The binder covered a stretch of β-sheet and adjoining loops on LptC, the periplasmic protein of the LPS export ABC transporter, here from the Terrabacteria group. On this surface, hydrophobic isoleucine and methionine side chains lay among glutamines and serines, with aspartates in the loops alongside.

The target sequence was: MKNKFTYILVGLFASMGVVNADMFVPDFETMPAIRCDVSETIYNQDNTVVTHNKYFRIFRIDDEAKKVYLQKAPVDNLLYIDENKVQIHLQTLTDDSIISEQVTIDRTNNTYSGTSQIMYDNAMFQSRYAKTNGLCKALN

The starting design, a helical minibinder of 67 residues, was: SWELNMIAGMINGYQIFEDKAKRRLAKAEKDGDEEGTAQFRGDAEAHAKKIKELTAAYESLKEKLAQ

Modelled complex:
């Protein structure tokens, strides 16, 4: 079922271009996964707290291929990977904002940490930043 | 370079928003939407200014780290 595996990559990066048949998509069912439970604090640029959030993220790390997946989607900007840590850049677009985030997963102590900048489409809104931390554990 | 990568991400983010504001500005001008024209021109200019500031900060930090 090779054709199904490539569409995942297309769904992230191409709105109209269906990738042709010969694609390699990881077997996520057999790939080791880690769950990170994340606490996030969002700040105004004057360091006053806006809000606190909690969520989780599931990462899959392919050490041989030097690839990382978040929620089964490839992470395009892998900054660093070895047996001790993974560092990635994530960019998320919402209707009115862009979140540029850098994340470290420390594999020696199974911790998650990150920082982000939250930029707004409407220039009347000043950007915000966030700090994240969390704990990770293997799934399976 | 952790800090350089963060600045680069912010530049990319504001570039996306500048492009979007420019498209909205062009449409507002064609439609005769005076309020939209003023808003989207202001947004495009503010985002362009932020990109300029961040680019200067990026180059300054890059030069500092090369020493």
């Amino acid at each position: 079922m090779k054709n199904k595996f490539t569409y995942i990559l297309v769904g992230l990066f191409a709105s109209m271009g269906v990738v042709n048949a010969d694609m390699f998509v990881p077997d996520f069912e057999t790939m080791p996964a880690i769950r990170c439970d994340v606490s996030e604090t969002i700040y105004n640029q004057d360091n006053t707290v806006v809000t606190h959030n909690k969520y989780f993220r599931i990462f899959r790390i392919d050490d041989e291929a030097k690839k990382v997946y978040l929620q089964k989607a490839p992470v395009d900007n892998l900054l660093y990977i070895d047996e001790n840590k993974v560092q990635i850049h994530l960019q998320t677009l919402t209707d009115d904002s862009i979140i540029s985030e850098q994340v470290t997963i420390d594999r020696t102590n199974n911790t998650y940490s990150g920082t982000s900048q939250i930029m707004y489409d409407n220039a009347m809104f000043q950007s915000r930043y966030a700090k994240t931390n969390g704990l990770c554990k293997a799934l399976n | 370079s952790w800090e350089l990568n963060m600045i680069a991400g912010m530049i990319n983010g504001y570039q996306i928003f500048e492009d979007k504001a420019k498209r909205r500005l062009a449409k507002a001008e064609k439609d005769g939407d005076e309020e939209g024209t003023a808003q989207f021109r202001g947004d495009a200019e503010a985002h362009a200014k932020k990109i300029k500031e961040l680019t200067a900060a990026y180059e300054s930090l890059k030069e500092k780290l090369a020493q």

All structures and binding effects described here were inferred by computation, not observed in experiments. The binder's first helix ran from the target's Leu79 and Gln102, across Ile98 and Met119, to Asp121, while its second helix met the loop carrying Asp121 and Ala123. Each step made one or more replacements in the baseline, the best binder up to that point.

The first step was Arg24Gln, at a first-helix arginine that formed a salt bridge with the target's Asp121. Predicted binding was about the same, and the baseline was kept. The glutamine only grazed Asp121, which suggested that this charge pair contributed little, perhaps because the binder's Lys20 also paired with that aspartate.

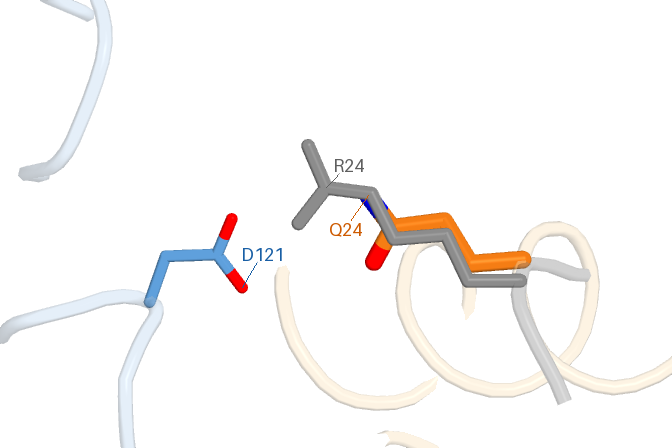
Arg24Gln is shown beside target Asp121, with the old side chain in gray, the new one in orange and the target in blue. Each close-up shows one of several predicted models, with close polar atoms joined by dashes; some don't hold up in repeat predictions, and the text doesn't count them.

His47Thr replaced a second-helix histidine that hydrogen-bonded to the backbone of target Asp121 and rested against Ala123. The variant was predicted to bind worse. It could not be placed reliably on the target, but a short, branched threonine probably lacked the reach to engage this loop.

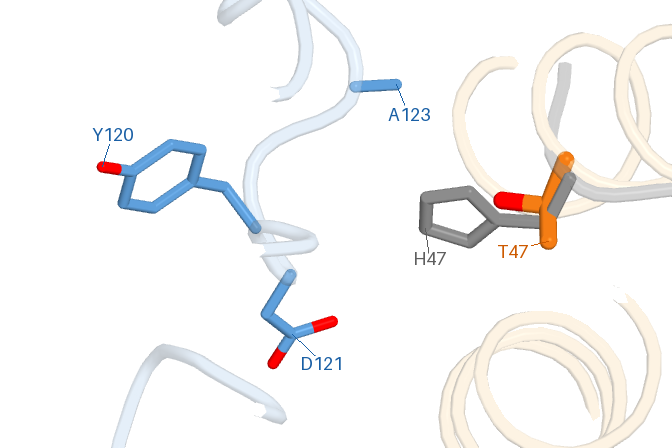
His47Thr is shown with target Tyr120, Asp121 and Ala123.

Asp43Glu and Ala46Asn came together on the second helix. Asp43 had lain against target Ala123 and hydrogen-bonded to its backbone, whereas Ala46 had only brushed it. The pair was predicted to bind worse. Asn46 now packed against Ala123, and the binder's Met6 gained contact with target Ser116, but Glu43 lost the hydrogen bond and brought its negative charge near target Asp121. Both changes at position 43 were plausible costs, although this step did not separate the replacements.

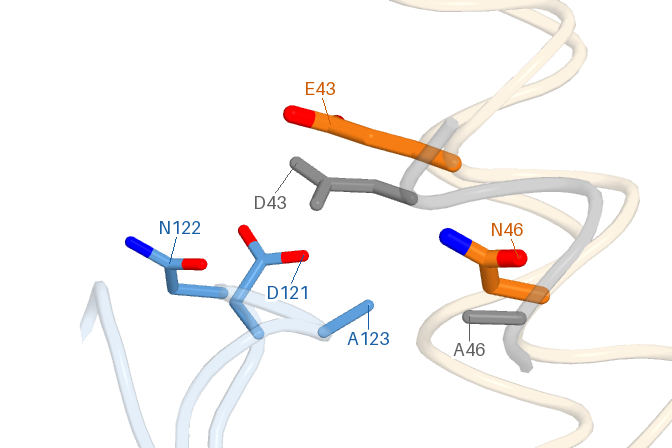
Asp43Glu and Ala46Asn appear beside target Asp121, Asn122 and Ala123.

In Met10Asn, the original first-helix methionine lay across the target's Gln117 and Met119. Binding was predicted to be worse. Asparagine kept the contact with Gln117 but not with Met119, and the binder's Asp43 no longer packed against target Ala123. A shorter, polar side chain was probably a poor cover for the hydrophobic Met119.

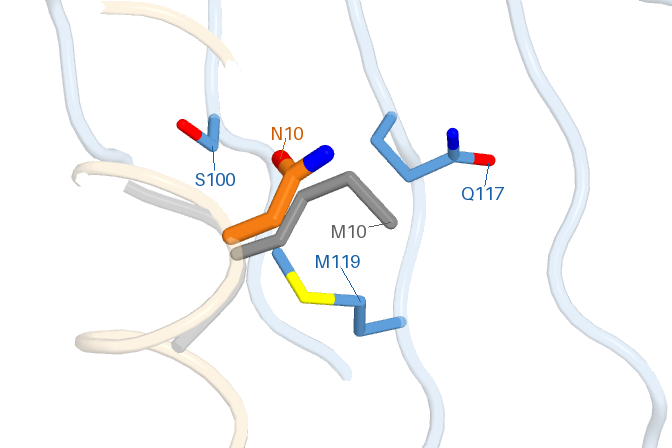
Met10Asn is shown with target Ser100, Gln117 and Met119.

Met10Ala shortened the same methionine and was combined with Gly13Ser, at a glycine that made only glancing contact with target Gln91, Ile98 and Met119. This design was predicted to bind worse, and its position on the target was uncertain. Loss of the methionine's packing would have agreed with the previous step, but the serine's share remained unknown.

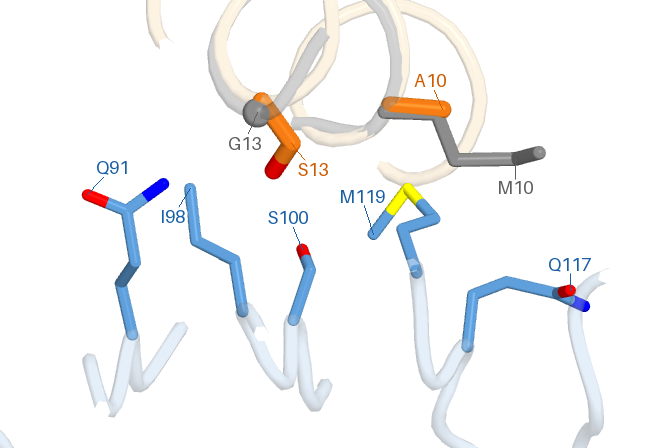
Met10Ala and Gly13Ser appear with target Gln91, Ile98, Ser100, Gln117 and Met119.

Gly13Trp changed that glycine alone, where the first helix faced target Ile98 and Met119. The prediction was for far worse binding. No dependable arrangement of the complex emerged; most likely the helix passed too close to the sheet to admit an indole ring.

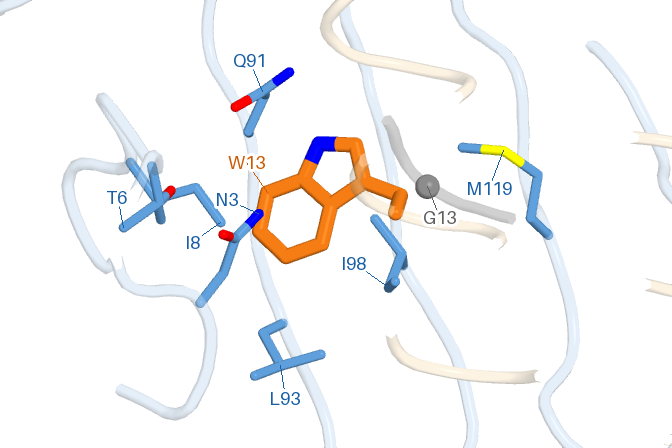
Gly13Trp is shown among target residues including Gln91, Leu93, Ile98 and Met119.

Tyr14Phe was paired with Lys20Pro in the first helix. The tyrosine had leaned on target Met119, and the lysine had lain against Asp121 in a salt bridge. Together they were predicted to bind far worse, with no trustworthy model of the complex. Proline removed the positive charge and, lacking a backbone NH, could have disrupted the helix, though a cost from losing the tyrosine hydroxyl could not be excluded.

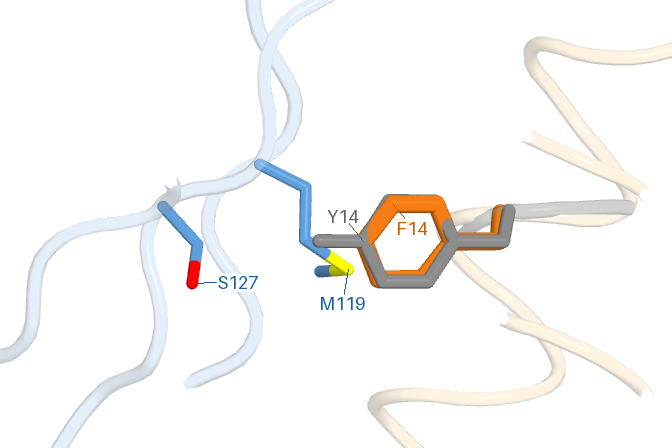
Tyr14Phe is shown near target Met119 and Ser127, with the variant laid onto the earlier design's pose.

Tyr14Lys then exchanged only the aromatic ring that rested on target Met119. This variant was also predicted to bind far worse. Its contacts could not be established, but a flexible, charged side chain seemed a poor substitute for a broad ring against methionine.

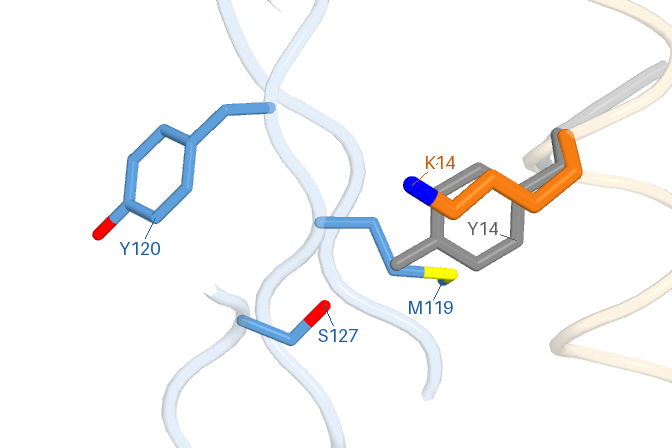
Tyr14Lys appears with target Met119, Tyr120 and Ser127.

Gly13Ala added a methyl group where glycine had scarcely reached target Gln91, Ile98 and Met119. The design was predicted to bind far better and became the baseline. Ala13 packed against both Ile98 and Met119, apparently filling a small hydrophobic gap that could not hold tryptophan. Alanine's greater preference for helices may also have helped.

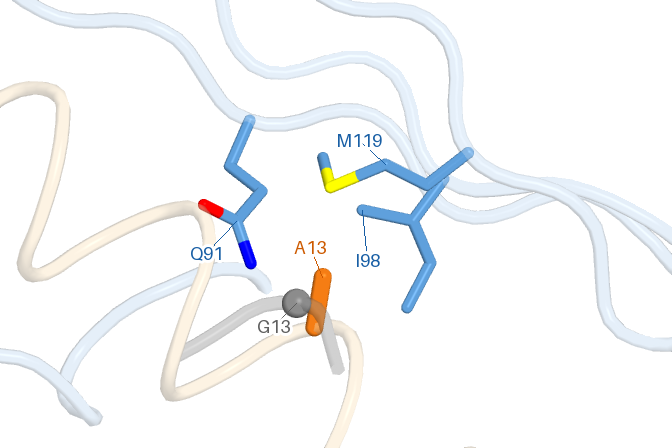
Gly13Ala is shown with target Gln91, Ile98 and Met119.

With Ala13 carried forward, Glu59Phe altered a second-helix residue that had no lasting contact with the target. Predicted binding was essentially unchanged, and the replacement was dropped. Phenylalanine found no steady partner either, so its hydrophobic surface presumably added nothing to the interface.

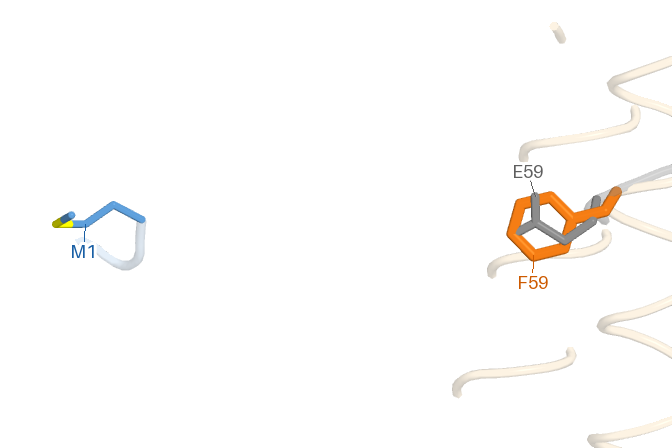
Glu59Phe is shown with target Met1.

The next step joined Gly9Phe with Lys20Gln. Gly9 had skimmed target His89, Gln91 and Ser100, while Lys20 in this baseline both paired with target Asp121 and hydrogen-bonded to the backbone of Asp95. The combination was predicted to bind worse. Phe9 lay against target His89 and Gln102, but Gln20 kept neither of the lysine's bonds. The binder's Trp2 and Asn5 also lost contact with target Leu79, and its Met6 lost a backbone hydrogen bond to target Gln102 while gaining contact with Gln117. The ring may have displaced the start of the helix, the lysine may have been missed, or both.

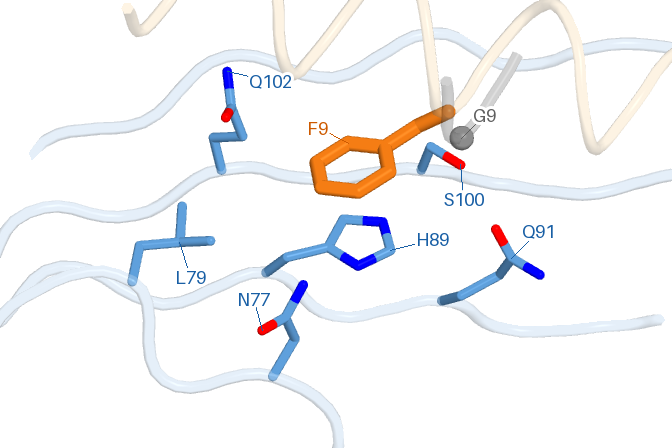
Gly9Phe appears with target Asn77, Leu79, His89, Gln91, Ser100 and Gln102.

Asn12His replaced a first-helix asparagine that hydrogen-bonded to target Gln91. The variant was predicted to bind about as well as the baseline, which stayed in place. Histidine hardly met Gln91, suggesting that the bond was dispensable, as polar contacts often are when water can take their place.

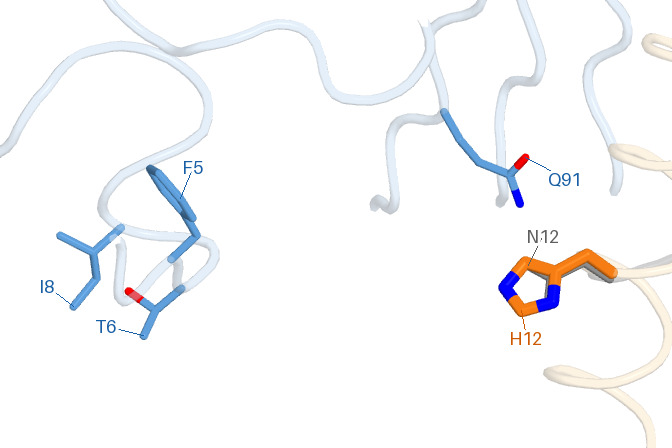
Asn12His is shown with target Phe5, Thr6, Ile8 and Gln91.

Phe17Gln and Lys20Gln were made together. The phenylalanine had nestled among target Ser97, Ile98, Met119, Tyr120 and Asp121, one helical turn from the lysine's bonds to Asp95 and Asp121. Far worse binding was predicted, and the binder had no well-defined placement. Putting a polar amide on the hydrophobic patch was a likely cause, though its effect could not be separated from the loss of the lysine.

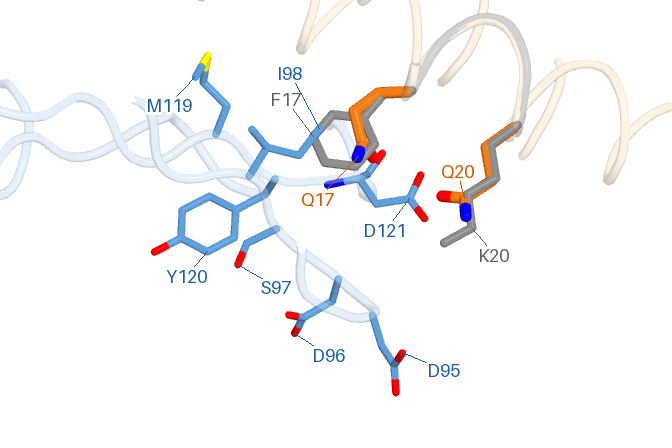
Phe17Gln and Lys20Gln, laid onto the earlier design's pose, appear with target residues including Asp95, Ile98, Met119 and Asp121.

Met6Asn changed a first-helix residue that stretched along target Ser100, Glu101 and Gln102 and made a backbone hydrogen bond to Gln102. It was predicted to bind worse. The hydrogen bond survived but the packing disappeared, implying that even this polar strand offered useful surface to a long, nonpolar side chain.

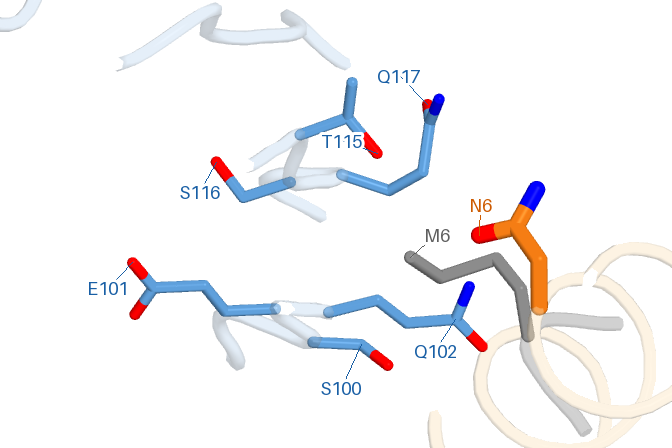
Met6Asn is shown with target residues including Ser100, Glu101, Gln102 and Gln117.

Trp2Met and His47Phe altered opposite ends of the interface. Trp2 had touched target Leu79, Gln87, Gln102 and Val103, while His47 had bonded to the backbone of target Asp121 and touched Ala123. The design was predicted to bind better, and both replacements entered the baseline. Met2 kept the contacts with Gln87 and Gln102, including a backbone hydrogen bond, and Phe47 spread over Asp121, Asn122 and Ala123. Elsewhere, binder Met6 gained contact with target Ser116 and Gln117, binder Asn5 left target Leu79, and the hydrogen bonds from binder Met6 and Asp43 were lost. Broader packing on the loop may have outweighed these losses, but neither replacement could be credited alone.

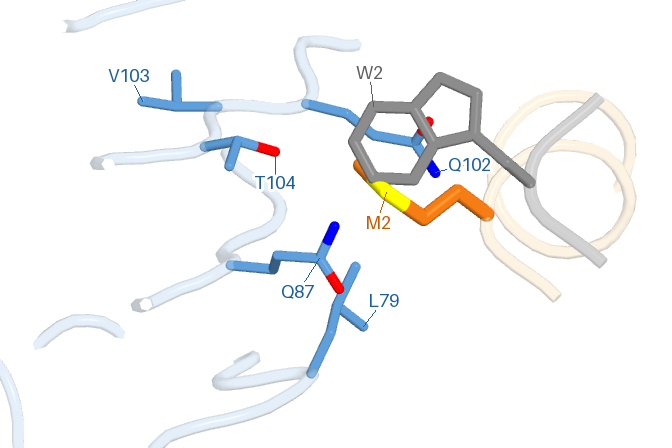
Trp2Met appears with target Leu79, Gln87, Gln102, Val103 and Thr104.

Arg24Lys returned to the arginine that paired with target Asp121, this time preserving the charge. Predicted binding hardly moved, and arginine was retained. Lysine made no persistent contact with the target, again suggesting that this salt bridge mattered little.

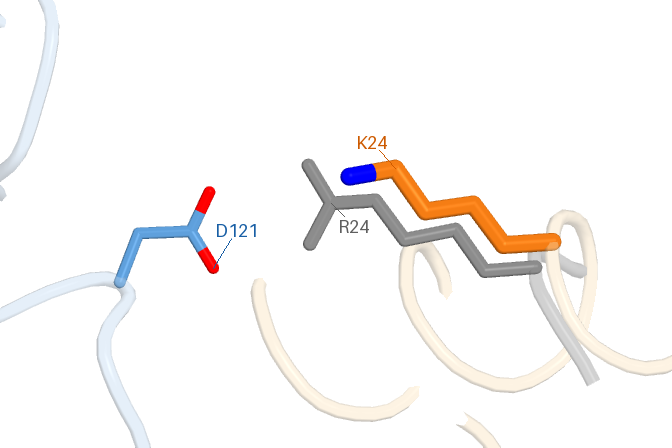
Arg24Lys is shown with target Asp121.

Phe17Leu put an aliphatic side chain in place of the ring that touched target Ser97, Ile98, Met119, Tyr120 and Asp121. The variant was predicted to bind better and became the baseline. Leucine kept all those partners except Ser97. Binder Asn5 regained target Leu79, and the hydrogen bonds from binder Met6 to target Gln102 and from binder Lys20 to target Asp95 returned, although Met6 lost some packing. A smaller side chain that, unlike glutamine, remained hydrophobic may have let the helix settle more favorably.

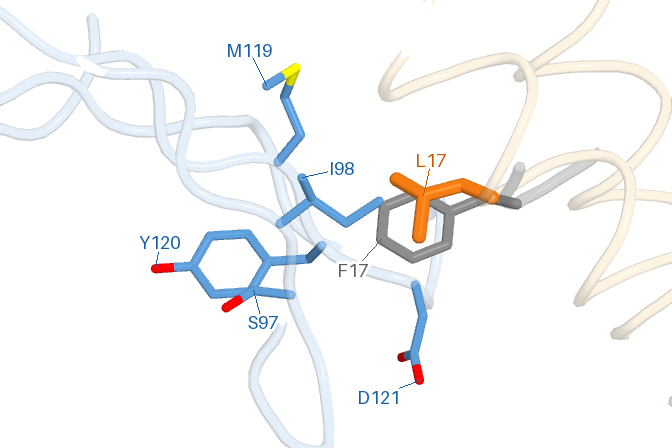
Phe17Leu appears with target Ser97, Ile98, Met119, Tyr120 and Asp121.

Phe47Val replaced the second-helix ring, which now rested on target Asp121 and Ala123. Binding was predicted to be far worse. Valine had no sustained contact with the target, and the hydrogen bonds just recovered by binder Met6 and Lys20 vanished, though Met6 picked up target Thr115. Like threonine earlier, a short, branched residue appeared unable to span the distance to the loop.

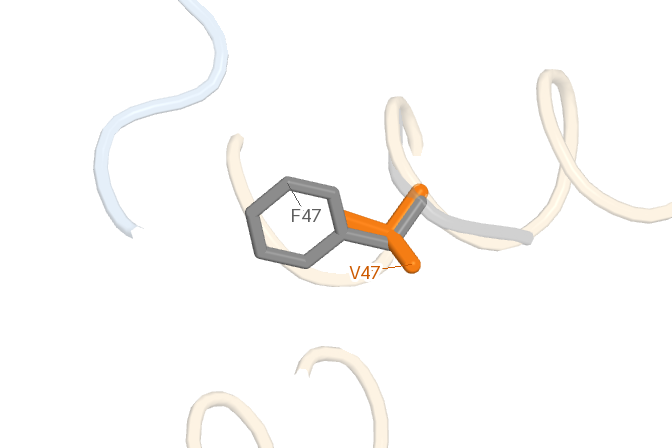
Phe47Val is shown with the old binder laid onto the new pose and no target residue close enough to be drawn.

Asp43Glu, now made alone, lengthened an aspartate that in this baseline again hydrogen-bonded to the backbone of target Ala123 and lay against it. The variant was predicted to bind worse and was not kept. Glutamate preserved the packing but not the bond. Binder Lys20 also lost its bond to target Asp95, while binder Met6 gained contact with target Glu101 and Gln117. The extra methylene probably misplaced the carboxylate, consistent with the earlier paired replacement.

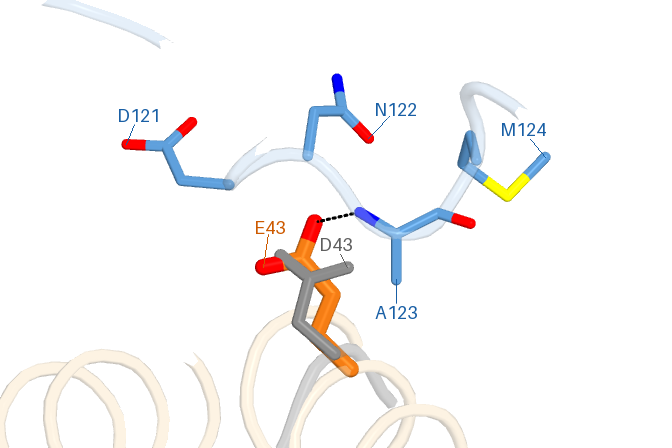
Asp43Glu appears with target Asp121, Asn122, Ala123 and Met124.

The best design overall carried Trp2Met, Gly13Ala, Phe17Leu and His47Phe. It was predicted to bind far better than the starting design, and its interface was modelled with confidence.

Its sequence was: SMELNMIAGMINAYQILEDKAKRRLAKAEKDGDEEGTAQFRGDAEAFAKKIKELTAAYESLKEKLAQ

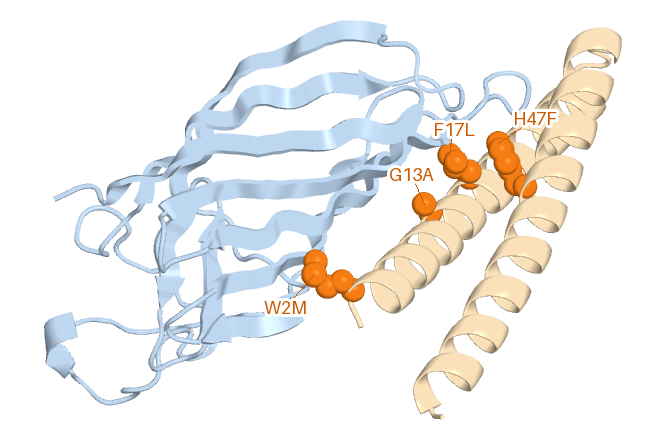
The whole final complex is shown with the target in pale blue, the binder in pale orange and the side chains that differ from the start as orange spheres.

Above all, the predictions favored closely fitted hydrophobic cover for the target's Ile98 and Met119. On the binder, this meant alanine at position 13, leucine in preference to phenylalanine at 17, methionine at 10 and tyrosine at 14. Methionine at 6 extended the packing along the sheet. Against the target's Asp121 to Ala123 loop, they favored aspartate at binder position 43 and a ring at 47, where phenylalanine did best in company with methionine at 2. Binder Lys20 seemed worth keeping for its bonds to target Asp95 and Asp121, although it was never replaced alone, whereas binder positions 12, 24 and 59 tolerated the replacements tried.

The predictions argued against great bulk at binder position 13, short polar residues at 6 and 10, lysine at 14, a longer acid at 43 and small branched side chains at 47. On the weaker evidence of paired replacements, they also disfavored phenylalanine at 9, glutamine at 17 and proline within the first helix.